Side-chain replacements in a minibinder against a bacterial 4'-phosphopantetheinyl transferase superfamily protein

The target is a bacterial protein of the 4'-phosphopantetheinyl transferase superfamily.

Target sequence: MSASADHLVGIGCDTEHTERFASLLAESDRFLQRWFTVDERQRFLASDNHELCILNATLLFTLKECVIKALWRQLPLLPDAVEVLDLDHSTDHSGSASVRLVRPECPGIRFDARFRQVDHSFDSTVLAFDIQSS

Starting binder sequence: KKKKRFDDDDDDEFDELFDERYRRYRSRSVARFLSESQAEQIVEMINSSNITSIEEKKSLLEQIMKAFAEQYGIDEEIIEELFNYLWQLLQ

In silico complex, binder last:
Amino acid sequence: MSASADHLVGIGCDTEHTERFASLLAESDRFLQRWFTVDERQRFLASDNHELCILNATLLFTLKECVIKALWRQLPLLPDAVEVLDLDHSTDHSGSASVRLVRPECPGIRFDARFRQVDHSFDSTVLAFDIQSS
Amino acid sequence: KKKKRFDDDDDDEFDELFDERYRRYRSRSVARFLSESQAEQIVEMINSSNITSIEEKKSLLEQIMKAFAEQYGIDEEIIEELFNYLWQLLQ
């Protein structure tokens, strides 16, 4: 990794409680279709375990929020423009995530994304870097 | 735009309503921007980087705090306090 060559673009921090997200979904499952990509829904939200789906949706949403916040002044985004590709748990309740922008307009941005579950909420942070080519 | 079912035009309107609902939801959820666990995450991200120089780590933290201040409109005095707090965690 060439972190010393990359320029920091922004930081995003987000905290989401699962009950607030569950309340949004109780009104309509169209939020899942609108805010999450097909691949995210198939990979993370397809379980028959309803509670697990709410936890994963809340986690993915916090990570998307972090990316959106990190890029707010450069590139206004909505949740479906950010895709979580993978979750790498370092413990049962914390880890890192692989995330990307869905559209290729900014192919030179990479992210360092971290999450932690605290009770029924998630705390996440994302750093966004502009990859320098030399 | 195409119609696939009885209310296809309504789908475009629903998407706009959900986008507006998202913007409203987002504004209400923005109360705190840095918890203790998020401070620890920042420290972990700096320490797990390939940056080994103490001066480069300090520079990265300065960049992070500048971006944070600009994004959230945080007062310079508060940013200095956050910087000092995170710097203590890094050492």

All structures and binding outcomes described here are computational predictions, not measurements.

The first variant replaces S with W at binder position 29 and M with E at position 45, and its predicted effect is to weaken binding greatly. In helix 3, M45 lies against target D112, R114, T125 and L127. E45 hydrogen-bonds to T125 but loses D112, which may repel it, while W29 reaches target R20. The starting design remains the parent sequence, the best so far and the basis for the next variant.

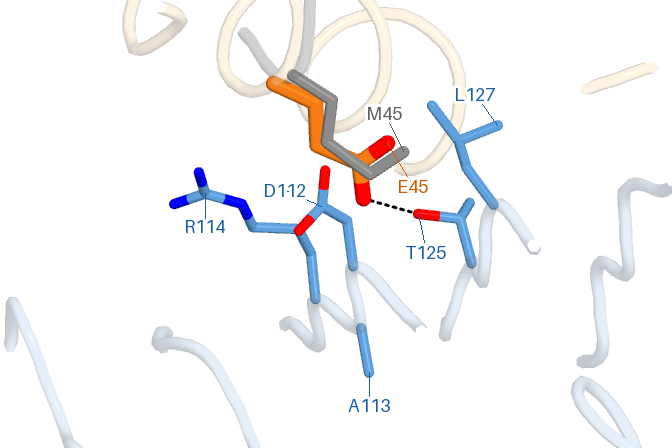
M to E at position 45 near target D112, R114, T125 and L127, with the old side chain gray, the new one orange and target residues blue. Here and below, any dashes link polar atoms that lie close in one sampled model; the text counts only contacts that most of the models share.

Replacing F with T at position 18 and S with K at position 37 is predicted to be highly unfavorable for binding. S37 hydrogen-bonds to target D123, whereas K37 rests against target V118, and the binder's neighboring S35 and Q38 also lose hydrogen bonds. Lysine may be too long for this polar cluster. T18 only grazes target L78.

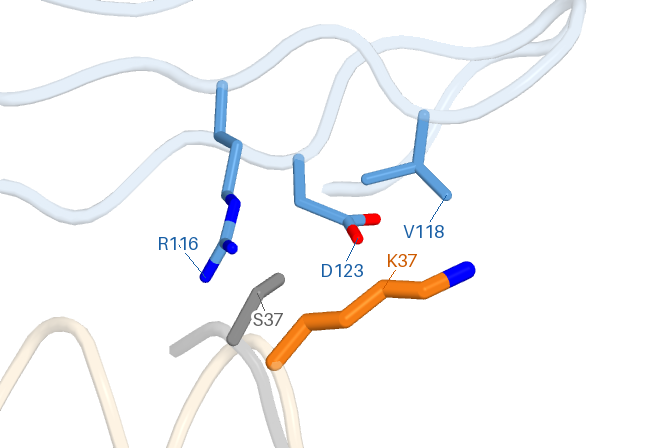
S to K at position 37, with target R116, V118 and D123.

In terms of predicted binding, F to Y at position 33 with Q to E at position 38 makes the binder inferior to the parent sequence. Q38 hydrogen-bonds to target T15 and the backbone of D14 and S124, while E38 merely contacts target C13, perhaps because a carboxylate cannot donate hydrogen bonds. Y33 loses a marginal contact with C13.

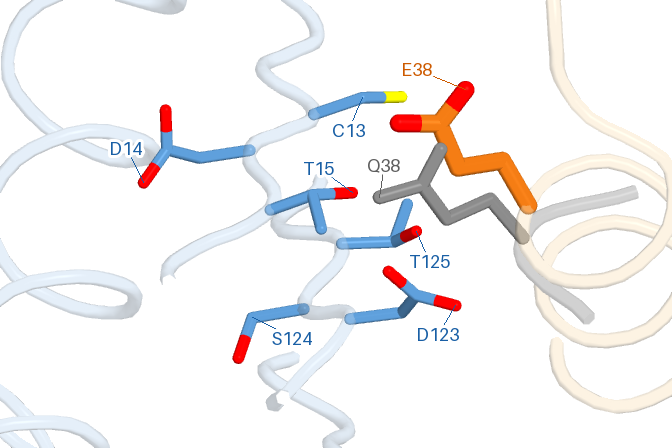
Q to E at position 38, with target C13, D14, T15 and S124.

Introduced together, S to W at position 37 and S to E at position 48 compromise the computed affinity. W37 spreads over target R114, F115, R116, D123 and S124, and E48 forms a salt bridge with R114. However, binder positions 35, 37 and 38 lose hydrogen bonds, which the added contacts apparently cannot offset.

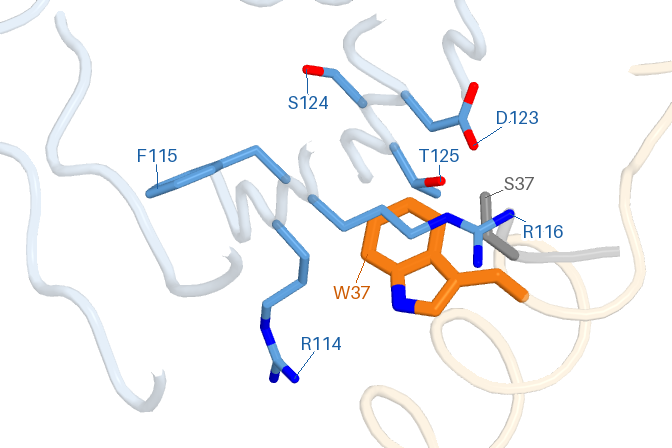
S to W at position 37, with target R114, F115, R116 and D123.

Against the parent sequence, the variant with Q to Y at position 41 and A to L at position 67 is predicted to bind far more weakly. Q41 hydrogen-bonds to target T125 and the backbone of D123 and T125, and A67 skims target L8, G10 and I11. Larger residues may not fit, but the variant cannot be placed reliably, so its contacts are unknown.

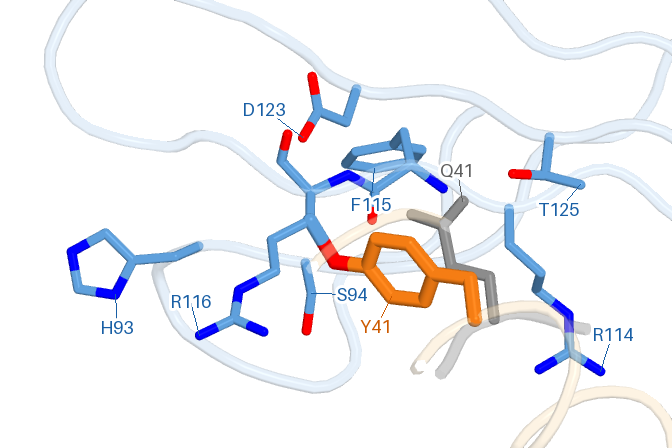
Q to Y at position 41, with target R114, D123 and T125.

What D to S at position 9 and I to A at position 51 do is strengthen predicted binding. Both lie in binder loops. I51 only brushes target S4, and neither new residue makes a lasting contact. The binder shifts on the target, but the contacts do not explain the gain. This variant becomes the parent sequence.

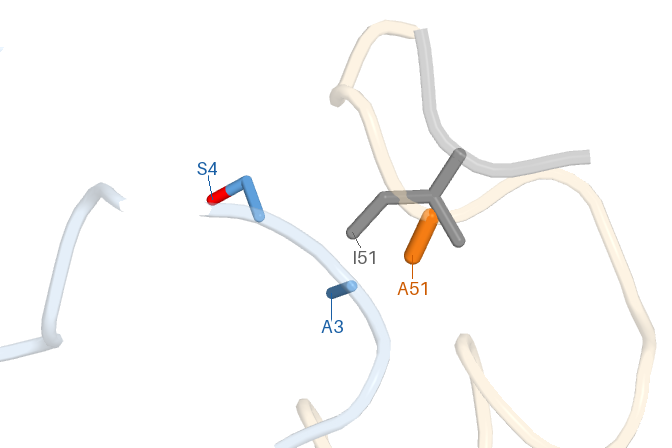
I to A at position 51, with target A3 and S4.

The pairing of S to Y at position 37 and M to F at position 45 is strongly unfavorable for modelled binding. No dependable arrangement of the complex emerges. Rigid rings plausibly crowd the sites where the small S37 bonds to target D123 and the flexible M45 fits against the target's strands.

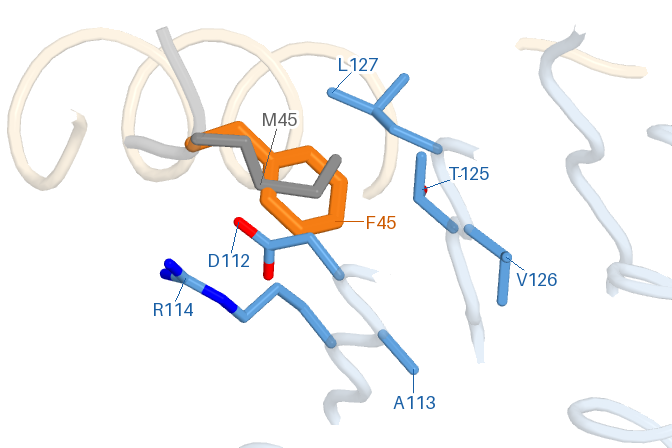
M to F at position 45, with target D112, R114, T125 and L127.

For binding the target, L to V at position 60 with E to Q at position 70 is expected to make the binder inferior to its parent sequence. V60 loses a faint contact with target F129, Q70 makes a backbone hydrogen bond to target R73, and the binder shifts. These small differences offer no clear explanation.

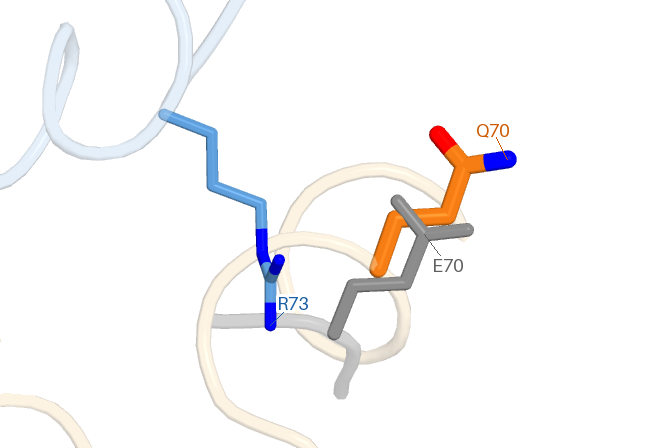
E to Q at position 70, with target R73.

Introducing S to E at position 35 and Q to D at position 38 lowers the predicted affinity. E35 loses the serine's hydrogen bond to target D123, and the shorter D38 gives up the glutamine's bonds while sitting close to that same acidic residue. Repulsion probably contributes, and new contacts from helix 1 of the shifted binder do not compensate.

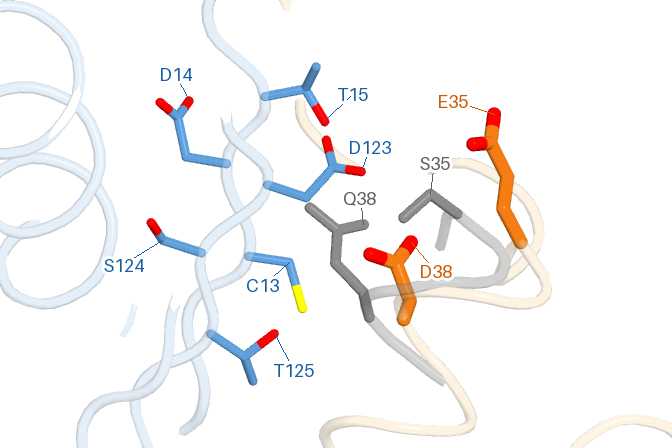
Q to D at position 38 and S to E at position 35, with target D14, T15, D123 and S124.

Compared with the parent sequence, the variant with F to Y at position 18 and Y to K at position 72 is predicted to bind more tightly. Position 18 has no stable contact before or after. Y72 lightly touches target C13 and K69, whereas K72 sits near the like charge of K69. The binder repositions, but the contacts leave the improvement unexplained. Both replacements join the parent sequence.

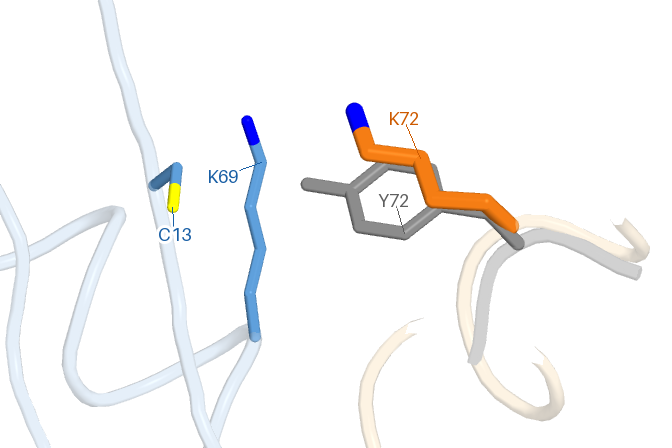
Y to K at position 72, with target C13 and K69.

The effect of K to R at position 4 and D to E at position 15 is to leave predicted binding about as it is. Both preserve charge at positions without persistent target contact, and neither is carried forward.

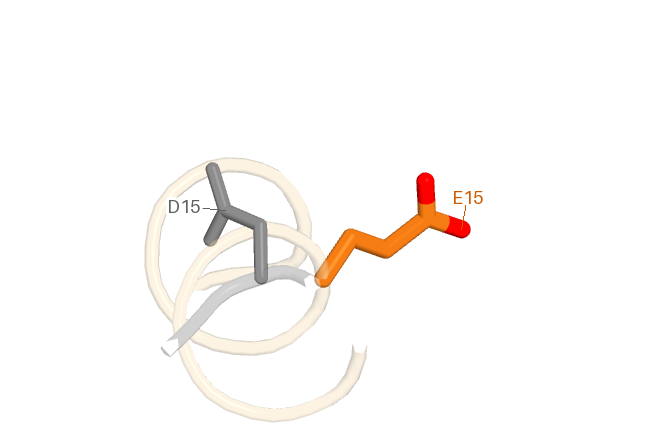
D to E at position 15, with the old binder superimposed on the new.

The combination of D to L at position 10 and Y to Q at position 22 is roughly neutral for computed binding. Neither position engages the target before or after. Binder N50 gains a hydrogen bond to the backbone of target A3 without evident benefit, and the parent sequence is retained.

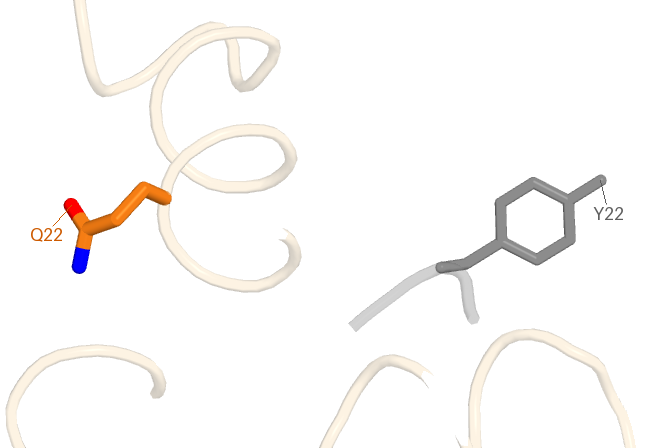
Y to Q at position 22, with the old binder superimposed on the new.

In modelled binding, Q to E at position 63 with Q to N at position 71 leaves the binder inferior to the parent sequence. In helix 4, E63 loses the backbone hydrogen bond and most of the packing at target L8. N71 still bonds to the backbone of target I11 and K69 but no longer rests against K69 and W72, suggesting that glutamine's length is useful.

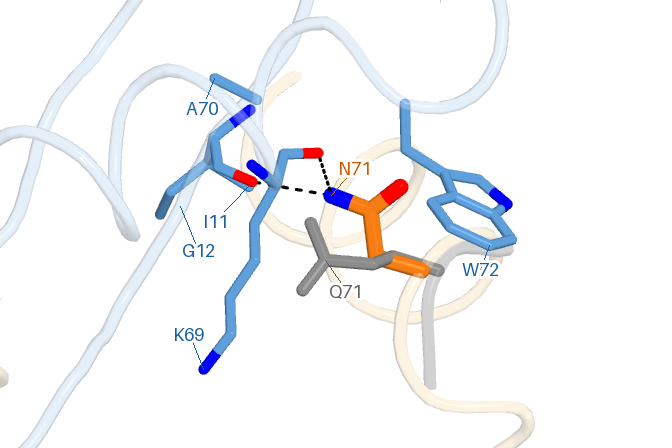
Q to N at position 71, with target I11, K69 and W72.

Placed in the binder, M to Y at position 45 and A to I at position 67 give a severely compromised predicted affinity. Y45 reaches target F129 but leaves R114 and T125. I67 presses against target L8, V9 and G10, while binder Q71 loses its bond to target K69. The added bulk may disturb the seating of both helices.

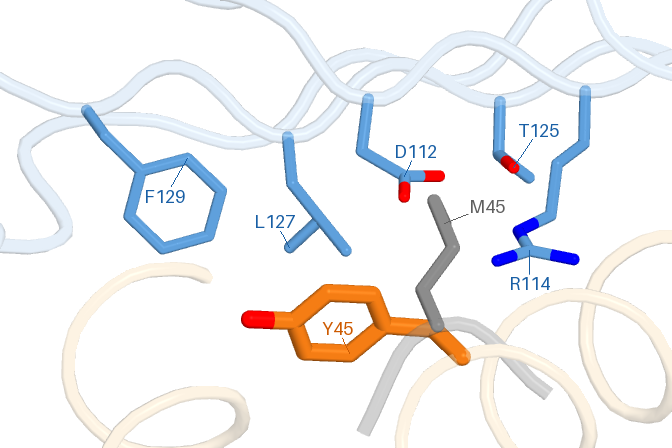
M to Y at position 45, with target R114, T125, L127 and F129.

Relative to the parent sequence, the variant with Q to I at position 41 and Q to E at position 71 is expected to bind more weakly. I41 lies against target R114, F115, R116 and T125, and E71 against target K69 and W72, but both lose their hydrogen bonds to the target backbone. Binder Q38 also loses its bond to target T15, and binder E44 its salt bridge to target R114. Packing alone appears insufficient.

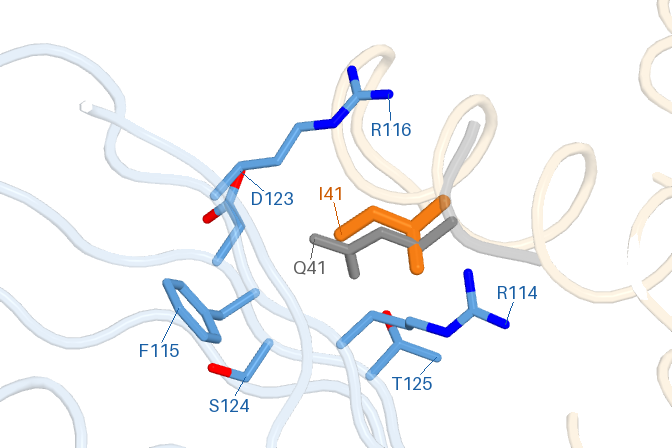
Q to I at position 41, with target R114, F115, R116 and T125.

What Q to F at position 41 and M to A at position 45 do to predicted binding is weaken it greatly. F41 contacts target R114, F115, R116 and T125 but cannot supply the glutamine's hydrogen bonds, and A45 reaches only target L127. Binder Q38 again loses its bond to target T15. Polar anchoring and packing are lost together, so either could be responsible.

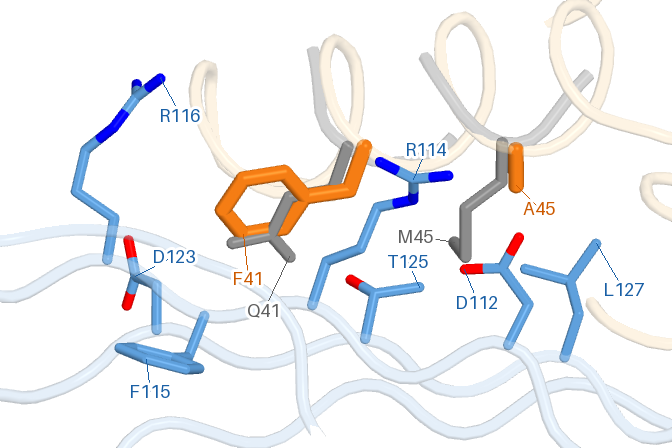
Q to F at position 41 and M to A at position 45, with target R114, T125 and L127.

Combining Q to Y at position 38 with E to N at position 44 is predicted to be very unfavorable. Y38 keeps only a contact with target D123, and the neutral N44 loses the salt bridge to target R114. Like both acids tried at position 38, tyrosine fails to reproduce the glutamine's hydrogen bonds.

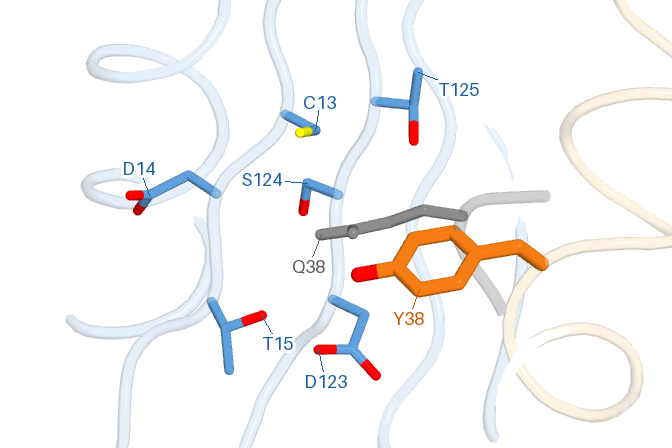
Q to Y at position 38, with target D14, T15, D123 and S124.

In predicted binding, E to K at position 44 with I to L at position 64 makes the binder far inferior to the parent sequence. L64 retains target L8 and L127 and adds I11, whereas K44 forfeits the salt bridge to target R114, and binder S37 loses its hydrogen bond. Charge reversal is the likelier cause, although it is not tested alone.

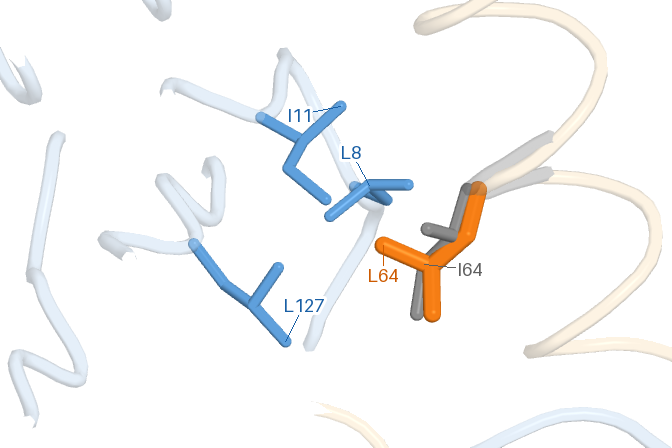
I to L at position 64, with target L8, I11 and L127.

Introduced together, Q to L at position 41 and F to A at position 68 sharply reduce the computed affinity. L41 packs without hydrogen bonding, and A68 scarcely reaches target I11, against which F68 rests. The binder shifts, and its E44 loses the salt bridge.

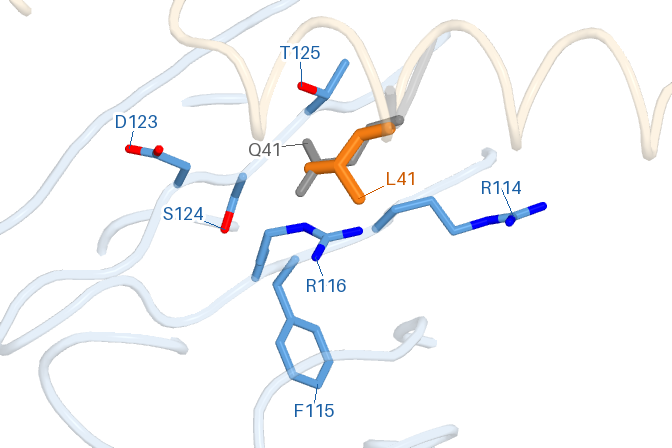
Q to L at position 41, with target R114, F115, S124 and T125.

The best design overall carries D to S at position 9, F to Y at position 18, I to A at position 51 and Y to K at position 72. It is predicted to bind far better than the starting design, through a confidently modelled interface.

Final binder sequence: KKKKRFDDSDDDEFDELYDERYRRYRSRSVARFLSESQAEQIVEMINSSNATSIEEKKSLLEQIMKAFAEQKGIDEEIIEELFNYLWQLLQ

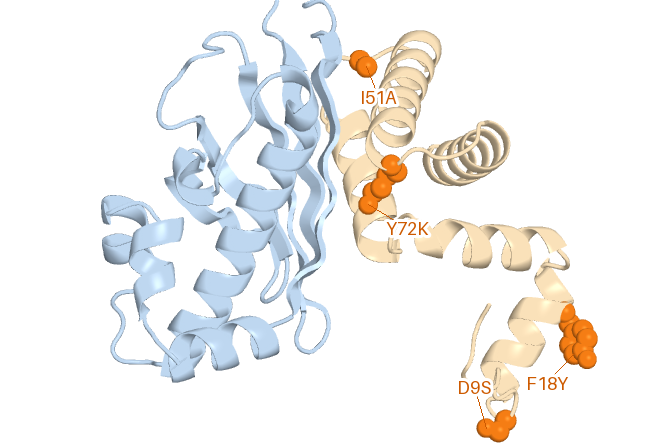
The final complex, with the target pale blue, the binder pale orange and side chains that differ from the start as orange spheres.

The predictions favor a binder that holds helices 3 and 4 against the target's strands, although paired replacements leave each residue's role an inference. Glutamines at binder positions 38, 41, 63 and 71 hydrogen-bond to the target backbone, and small serines at 35 and 37 suit target D123. Acidic residues at 40 and 44 pair with target R116 and R114. The binder's flexible M45 and hydrophobic I42, I64 and F68 cover the surface around target L8, I11 and L127. The predictions disfavor bulky residues at 37 and 67, aromatic, acidic or very small ones at 45, acids near target D123, positive charge at 44, and trading glutamine hydrogen bonds for packing. The predicted gains come from peripheral replacements that leave this core intact.